Side-chain replacements in a minibinder against a sigma-70 factor

The target was a sigma-70 family RNA polymerase sigma factor from Clostridiaceae.

Target sequence: MELENSTTVNSKIEVVNFKTLSKDSFAELILENKVSLYRLSKSILKTEADVQDAISETIIKAYTNIHKLKAMNSFKPWIMKILVNECYSIIKKHKKIELTDDFTAYEGSYEDKTDDNLMFYVNQLKEEFKSVIILFYYDDISIKNISKILNLSEGTVKSRLSRAKVKLKVMMEENSGGDSFE

Starting binder sequence: MRAEELALLLLEALLSLAALRGFGKDDEEEIRDFLRERMGDAIDADEIARKFMRAVREDDEEEQQERLREVYRDLKDFLKRGGYRPIYSDDR

Co-folded model of the target and the binder:
Amino acid sequence: MELENSTTVNSKIEVVNFKTLSKDSFAELILENKVSLYRLSKSILKTEADVQDAISETIIKAYTNIHKLKAMNSFKPWIMKILVNECYSIIKKHKKIELTDDFTAYEGSYEDKTDDNLMFYVNQLKEEFKSVIILFYYDDISIKNISKILNLSEGTVKSRLSRAKVKLKVMMEENSGGDSFE
Amino acid sequence: MRAEELALLLLEALLSLAALRGFGKDDEEEIRDFLRERMGDAIDADEIARKFMRAVREDDEEEQQERLREVYRDLKDFLKRGGYRPIYSDDR
């Protein structure tokens, strides 16, 4: 009768009880896309609280619906679509509140970087042009995926990008004396 | 770190654990231990674990979403009322 062998179990129990997230887990998928989610939501919504609420709702909906996703390489456009929908839902709620209490112009603006004059002008675009520019030039998302995210035809995405570039060129020329945007 | 940011990180971690593990009956204790390990007394780990497990076991999609929204709101409320402080700010 000896008890000494029972004391060597500690390291084995610690290894077995350790809870870590794997590379293919939901956490990894969210982490890989977190910067893109944050950047776009900040460009649409005014306050950090609204940004966090849009992201939390997006993550909740992604969790509850990920079983419907056929391919993991489609995760990014899929979750970005959820985010865009949530951002607009929040904007719509704020418009209803403002109508019943106080009406002020809603500014979904992204704070521009000092070394990126383009973002300053992008933030002045109407939402439909701003979204396609940010997704295409800042998030490096293909026209096909932008089409899925915004629920637009690829032709409409291309048209909006072209028109947004023209609008940006005009804004930059009026403000900076003729610099061209290609 | 803002209370909203920390609440979002905790929700993300909880959902990731649920997605990874496919929770069963015994997972409420695991969630409770996870929360206590990371947050100590800043949140009510028992209440959050109970509500979270109820949410992930919900079969109705819209009701599951609403229950998860409640978990997020409760996390925010606990963290705001608890006066979250960094580990290196010990002043009472």

All structures and binding effects here came from computed models of the complex, not from measurements.

1. Consider L20R, in helix 1 of the binder. Relative to the starting design, predicted affinity was raised. L20 had made no steady contact, whereas the arginine brushed target K23 and D24. Binder R21 also gained a backbone hydrogen bond to target D24, and binder L11 met target S56. A positive charge near the aspartate may have helped, as may those neighboring adjustments. This variant became the template, the design on which further replacements were made.

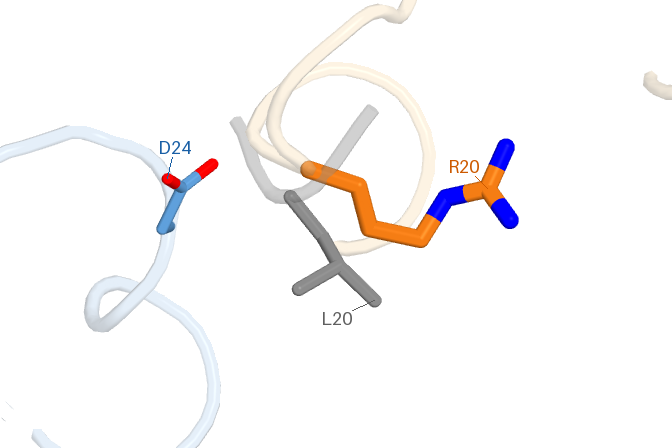
L20R beside target D24, with the old binder laid onto the new pose, the old side chain in gray, the new one in orange and the target residue in blue. The close-ups each come from a single predicted structure, whose polar contacts are dashed; the text goes by what most predictions agree on, which may be fewer bonds.

2. It seemed from the prediction that the L15K variant bound far less strongly than the template. In helix 1, L15 had rested against target I59, I60 and Y63, and with lysine there the binder could not be placed reliably. Burying a charge among these largely nonpolar side chains was probably too costly. L15 stayed.

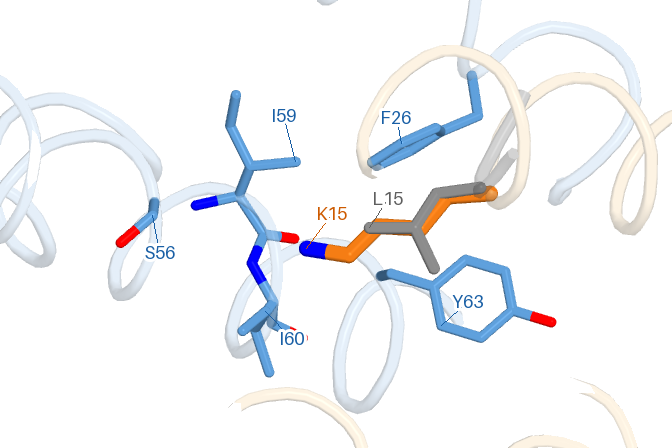
L15K laid onto the template's pose, with target F26, S56, I59, I60 and Y63.

3. With Q65Y, the binder appeared to bind much less tightly in the model. This helix 4 glutamine had touched target I60 and T64 and hydrogen-bonded to the latter. The tyrosine variant had no dependable binding arrangement, perhaps because a rigid ring could not fit where the slimmer, flexible amide had sat. The template was kept.

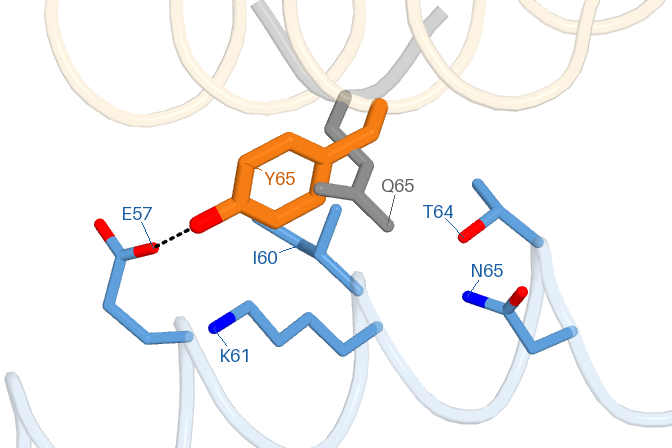
Q65Y with target E57, I60, K61, T64 and N65.

4. The paired replacements E5D and R69P severely compromised predicted affinity. Binder E5, in helix 1, had leaned on target Q52, while binder R69, in helix 4, had formed a salt bridge with target E57 despite lying near target K61. No trustworthy complex emerged. Proline removed the charge and probably disturbed the helix, but the shorter aspartate could also have contributed. Neither was retained.

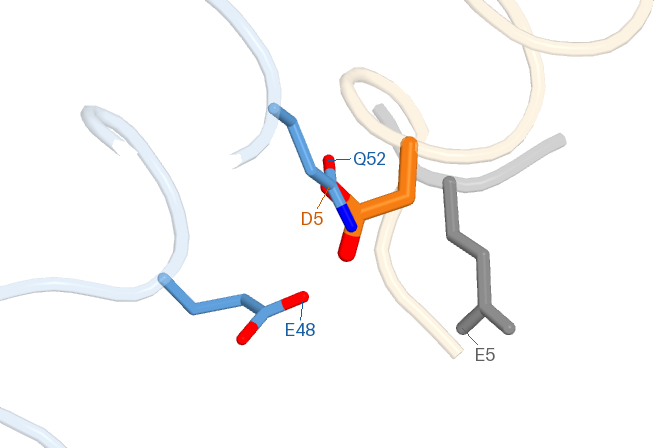
E5D laid onto the template's pose, with target E48 and Q52.

5. Consider E5I. Relative to the template, computed affinity was sharply lowered. Where the glutamate had lain against target Q52, the isoleucine variant had no convincing placement. A branched, nonpolar side chain may have been a poor partner for this polar patch, although there were no reliable new contacts to confirm that. E5 remained.

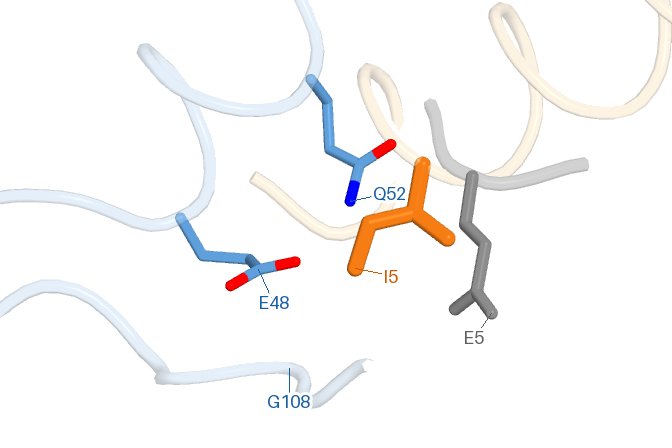
E5I with target E48, Q52 and G108.

6. The L8A variant seemed, by prediction, to bind more strongly than the template. In helix 1, L8 had pressed against target Q52, I55 and S56, while alanine only grazed Q52 and S56. Binder L11 lost its contact with target S56, and binder R21 its hydrogen bond to target D24. These losses did not explain the gain, though a smaller side chain might have let the helix settle more comfortably. L8A joined L20R in the template.

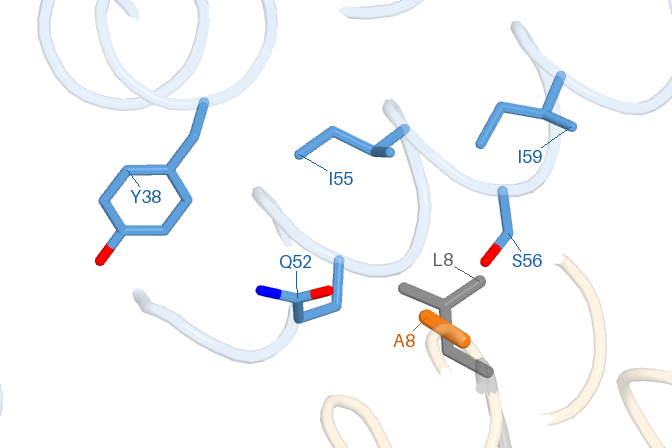
L8A with target Y38, Q52, I55, S56 and I59.

7. With A8I and Q64E, the modelled binder appeared to bind far less tightly. Isoleucine reached target Q52, I55 and S56, much as leucine had, and the new helix 4 glutamate kept the glutamine's contact with target T64. Elsewhere, binder E4, A19 and Y72 lost their packing against target A49, F26 and D53, respectively. Renewed bulk at position 8 may have pried other contacts apart, but its effect could not be separated from that of the added charge. Both replacements were dropped.

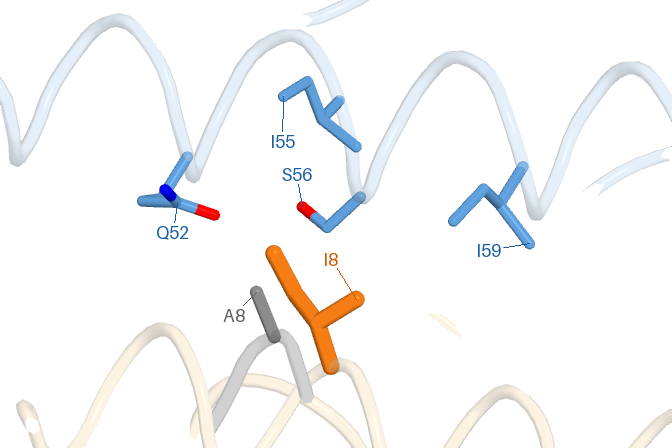
A8I with target Q52, I55, S56 and I59.

8. The E5I replacement, now made on the template containing A8, again badly compromised predicted affinity. This time the isoleucine could be seen lying against target E48 and Q52. The original glutamate had sat close to the negative charge of target E48, so removing it might have looked attractive. Any relief from repulsion was apparently outweighed, possibly by the cost of covering polar groups with hydrocarbon. The template was unchanged.

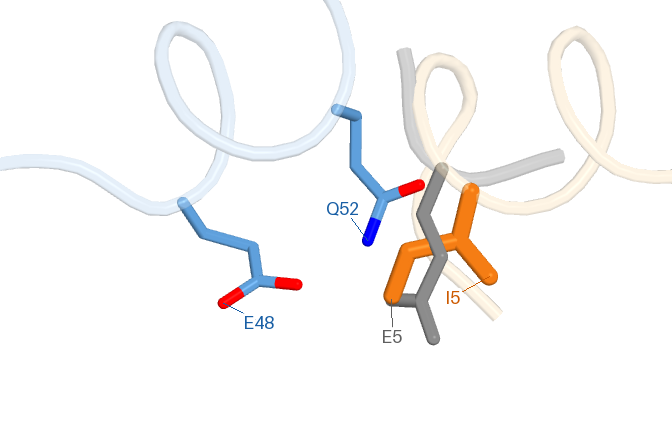
E5I with target E48 and Q52.

9. Consider E4T together with L68Y. Predicted affinity fell far below that of the template. In helix 1, threonine kept the contact E4 had made with target Q52 but not the one with target A49. In helix 4, L68 had touched target I60, and tyrosine extended to target Y63 and T64 as well. Binder L15 and A19 picked up target I60 and Y63, respectively, while binder R2 left target E48. The contacts did not clearly account for so large a drop, and neither replacement could be blamed alone. Both were discarded.

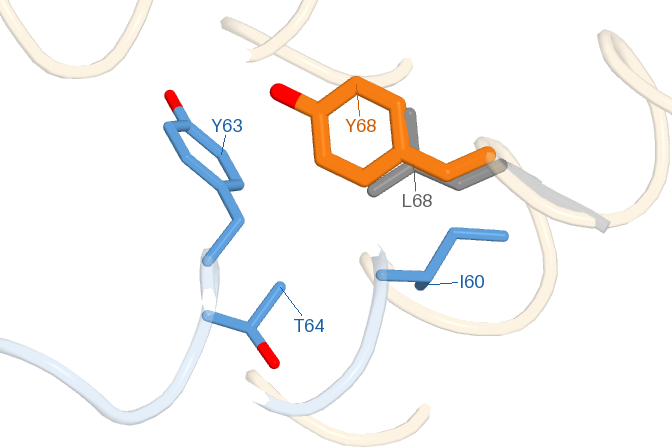
L68Y with target I60, Y63 and T64, the old binder laid onto the new pose.

10. It seemed that the variant carrying S16I and F23Q bound more strongly than the template in the prediction. In helix 1, S16 had touched only target A27, whereas isoleucine also reached target L31. Binder position 23, in a loop, had no steady contact before or after, and binder R2 lost touch with target E48. Better coverage of a nonpolar patch was a plausible cause, though an indirect effect of F23Q could not be excluded. Both entered the template.

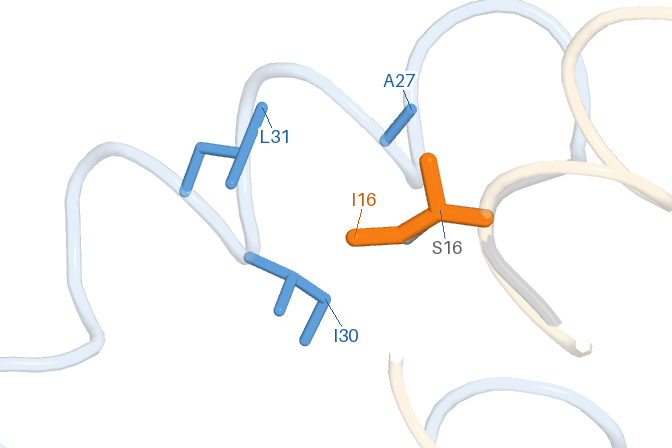
S16I with target A27, I30 and L31.

11. With L17E and E61V, the binder was predicted to bind much less tightly. In helix 4, E61 had hydrogen-bonded to target H67 and formed a salt bridge with target K68; valine merely skimmed target T64, N65 and H67. In helix 1, L17 had lacked a steady partner, and glutamate just reached target Y63. The binder shifted, bringing its L68 onto target Y63 but separating its E5 from target Q52 and its L11 from target I60, and breaking the salt bridge from its E12 to target K34. Either the lost polar anchor or the new charge could have driven this. Neither replacement was kept.

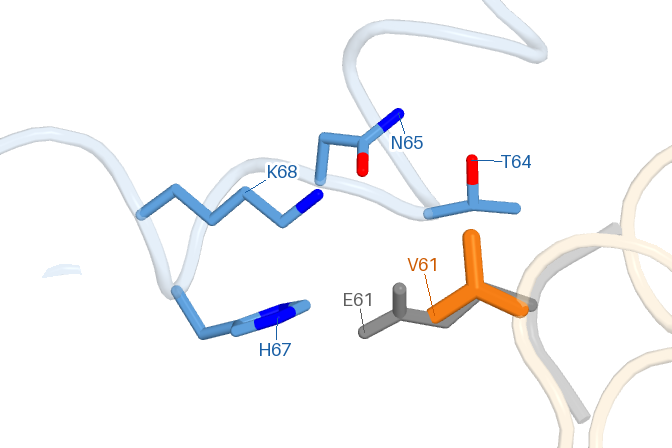
E61V with target T64, N65, H67 and K68.

12. The P86G replacement left predicted affinity about the same. Neither residue made steady contact with the target from this loop near the binder's C terminus, so the added backbone flexibility probably mattered little to the interface. The template retained P86.

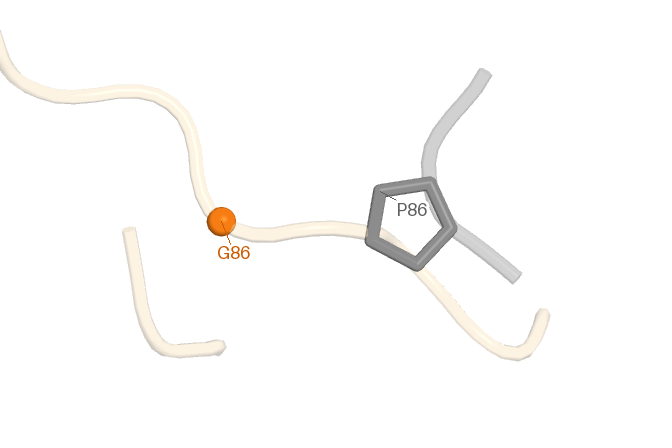
P86G, with the old binder laid onto the new pose and no target residue close enough to draw.

13. Consider Q65A. Relative to the template, computed affinity was neither clearly raised nor lowered. Alanine gave up the hydrogen bond to target T64 and only lightly touched that residue and target I60, while binder Q64 gained a contact with target Y63. Taken with Q65Y, this suggested that the hydrogen bond was dispensable and that excess bulk was the greater hazard here. Q65 stayed.

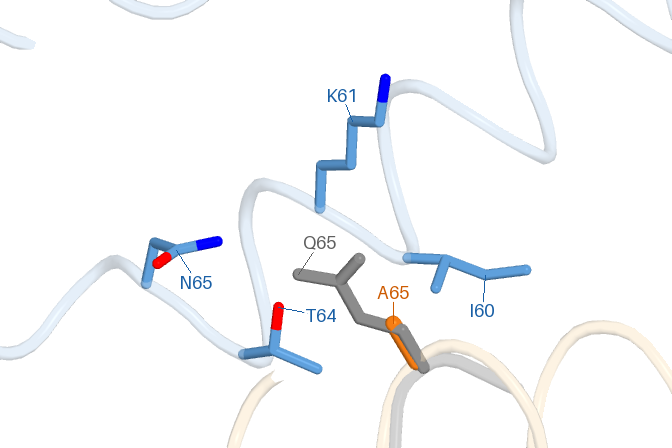
Q65A with target I60, K61, T64 and N65.

14. In the model, the A19E variant seemed to bind far less strongly than the template. The helix 1 alanine had nestled against target F26. Glutamate kept that contact, reached target D24 and hydrogen-bonded to the backbone of target S25, F26 and A27. Binder Q64 and L68 both met target Y63, but binder L15 lost target I59. The new bonds perhaps failed to repay the cost of stripping water from a carboxylate next to an aspartate. A19 was retained.

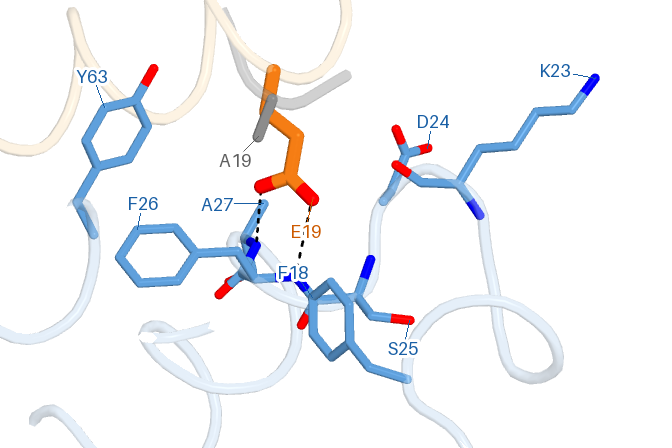
A19E with target residues including D24, S25, F26, A27 and Y63.

15. With E61W and Y72W, both in helix 4, the binder appeared to bind much less tightly in the prediction. W61 lay against target N65, giving up the glutamate's bonds to target H67 and K68. W72 still covered target D53 and S56 but lacked the tyrosine's hydrogen bond to D53. Binder L68 gained a contact with target Y63. The lost polar interactions probably mattered, although their shares could not be separated. The template stood.

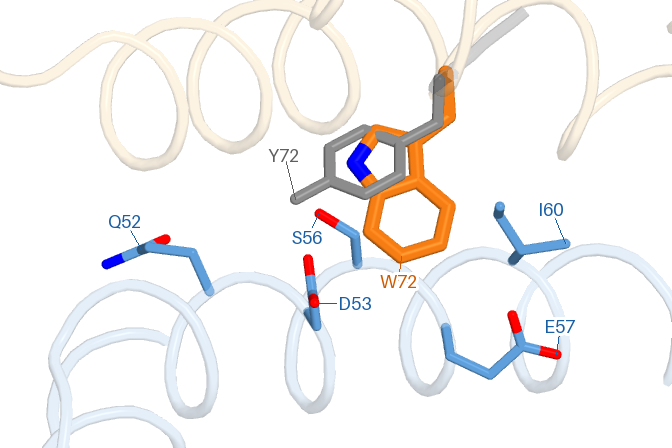
Y72W with target Q52, D53, S56, E57 and I60.

16. The A3P replacement essentially spared predicted affinity. Binder position 3 had no steady target contact with either residue. It lay at the start of helix 1, where proline is generally easier to accommodate than in the middle of a helix. The replacement was not carried forward.

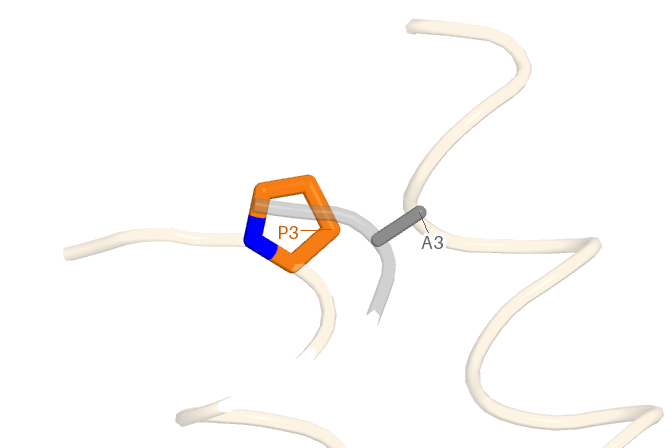
A3P, with no target residue close enough to draw.

The best design overall was variant 10, which carried L8A, S16I, L20R and F23Q. Its interface was modelled with confidence, and it was predicted to bind far better than the starting design.

Final binder sequence: MRAEELAALLLEALLILAARRGQGKDDEEEIRDFLRERMGDAIDADEIARKFMRAVREDDEEEQQERLREVYRDLKDFLKRGGYRPIYSDDR

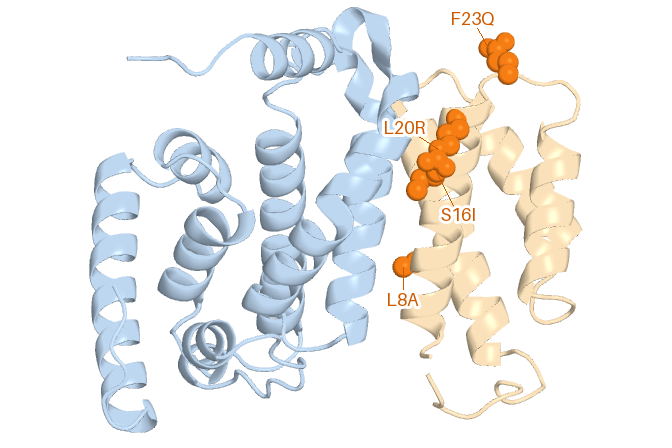
The whole final complex, with the target in pale blue, the binder in pale orange and the side chains that differ from the start as orange spheres.

The predictions favored an interface carried by binder helices 1 and 4, with a nonpolar center. Binder L11 and L68 met target I60, binder L15 met target I59 and Y63, and V56 from binder helix 3 also met Y63. Binder I16, introduced together with Q23, extended this surface to target A27 and L31. Small alanines suited binder positions 8 and 19, and arginine was preferred to leucine at position 20.

Around that center, the favored design kept polar partners: binder E5 against target Q52, binder E12 with target K34, binder E61 with target H67 and K68, binder R69 with target E57, and binder Y72 and K76 with target D53. Binder position 65 accepted either glutamine or alanine.

On the binder, the predictions argued against lysine at 15, glutamate at 19, tyrosine at 65 and isoleucine at 5. Less certainly, since these came in paired replacements, they also disfavored proline within helix 4, a larger ring at 68 or 72, and loss of the glutamate at 61. Overall, they favored side chains whose size and polarity matched the local target surface over ones that simply added contacts.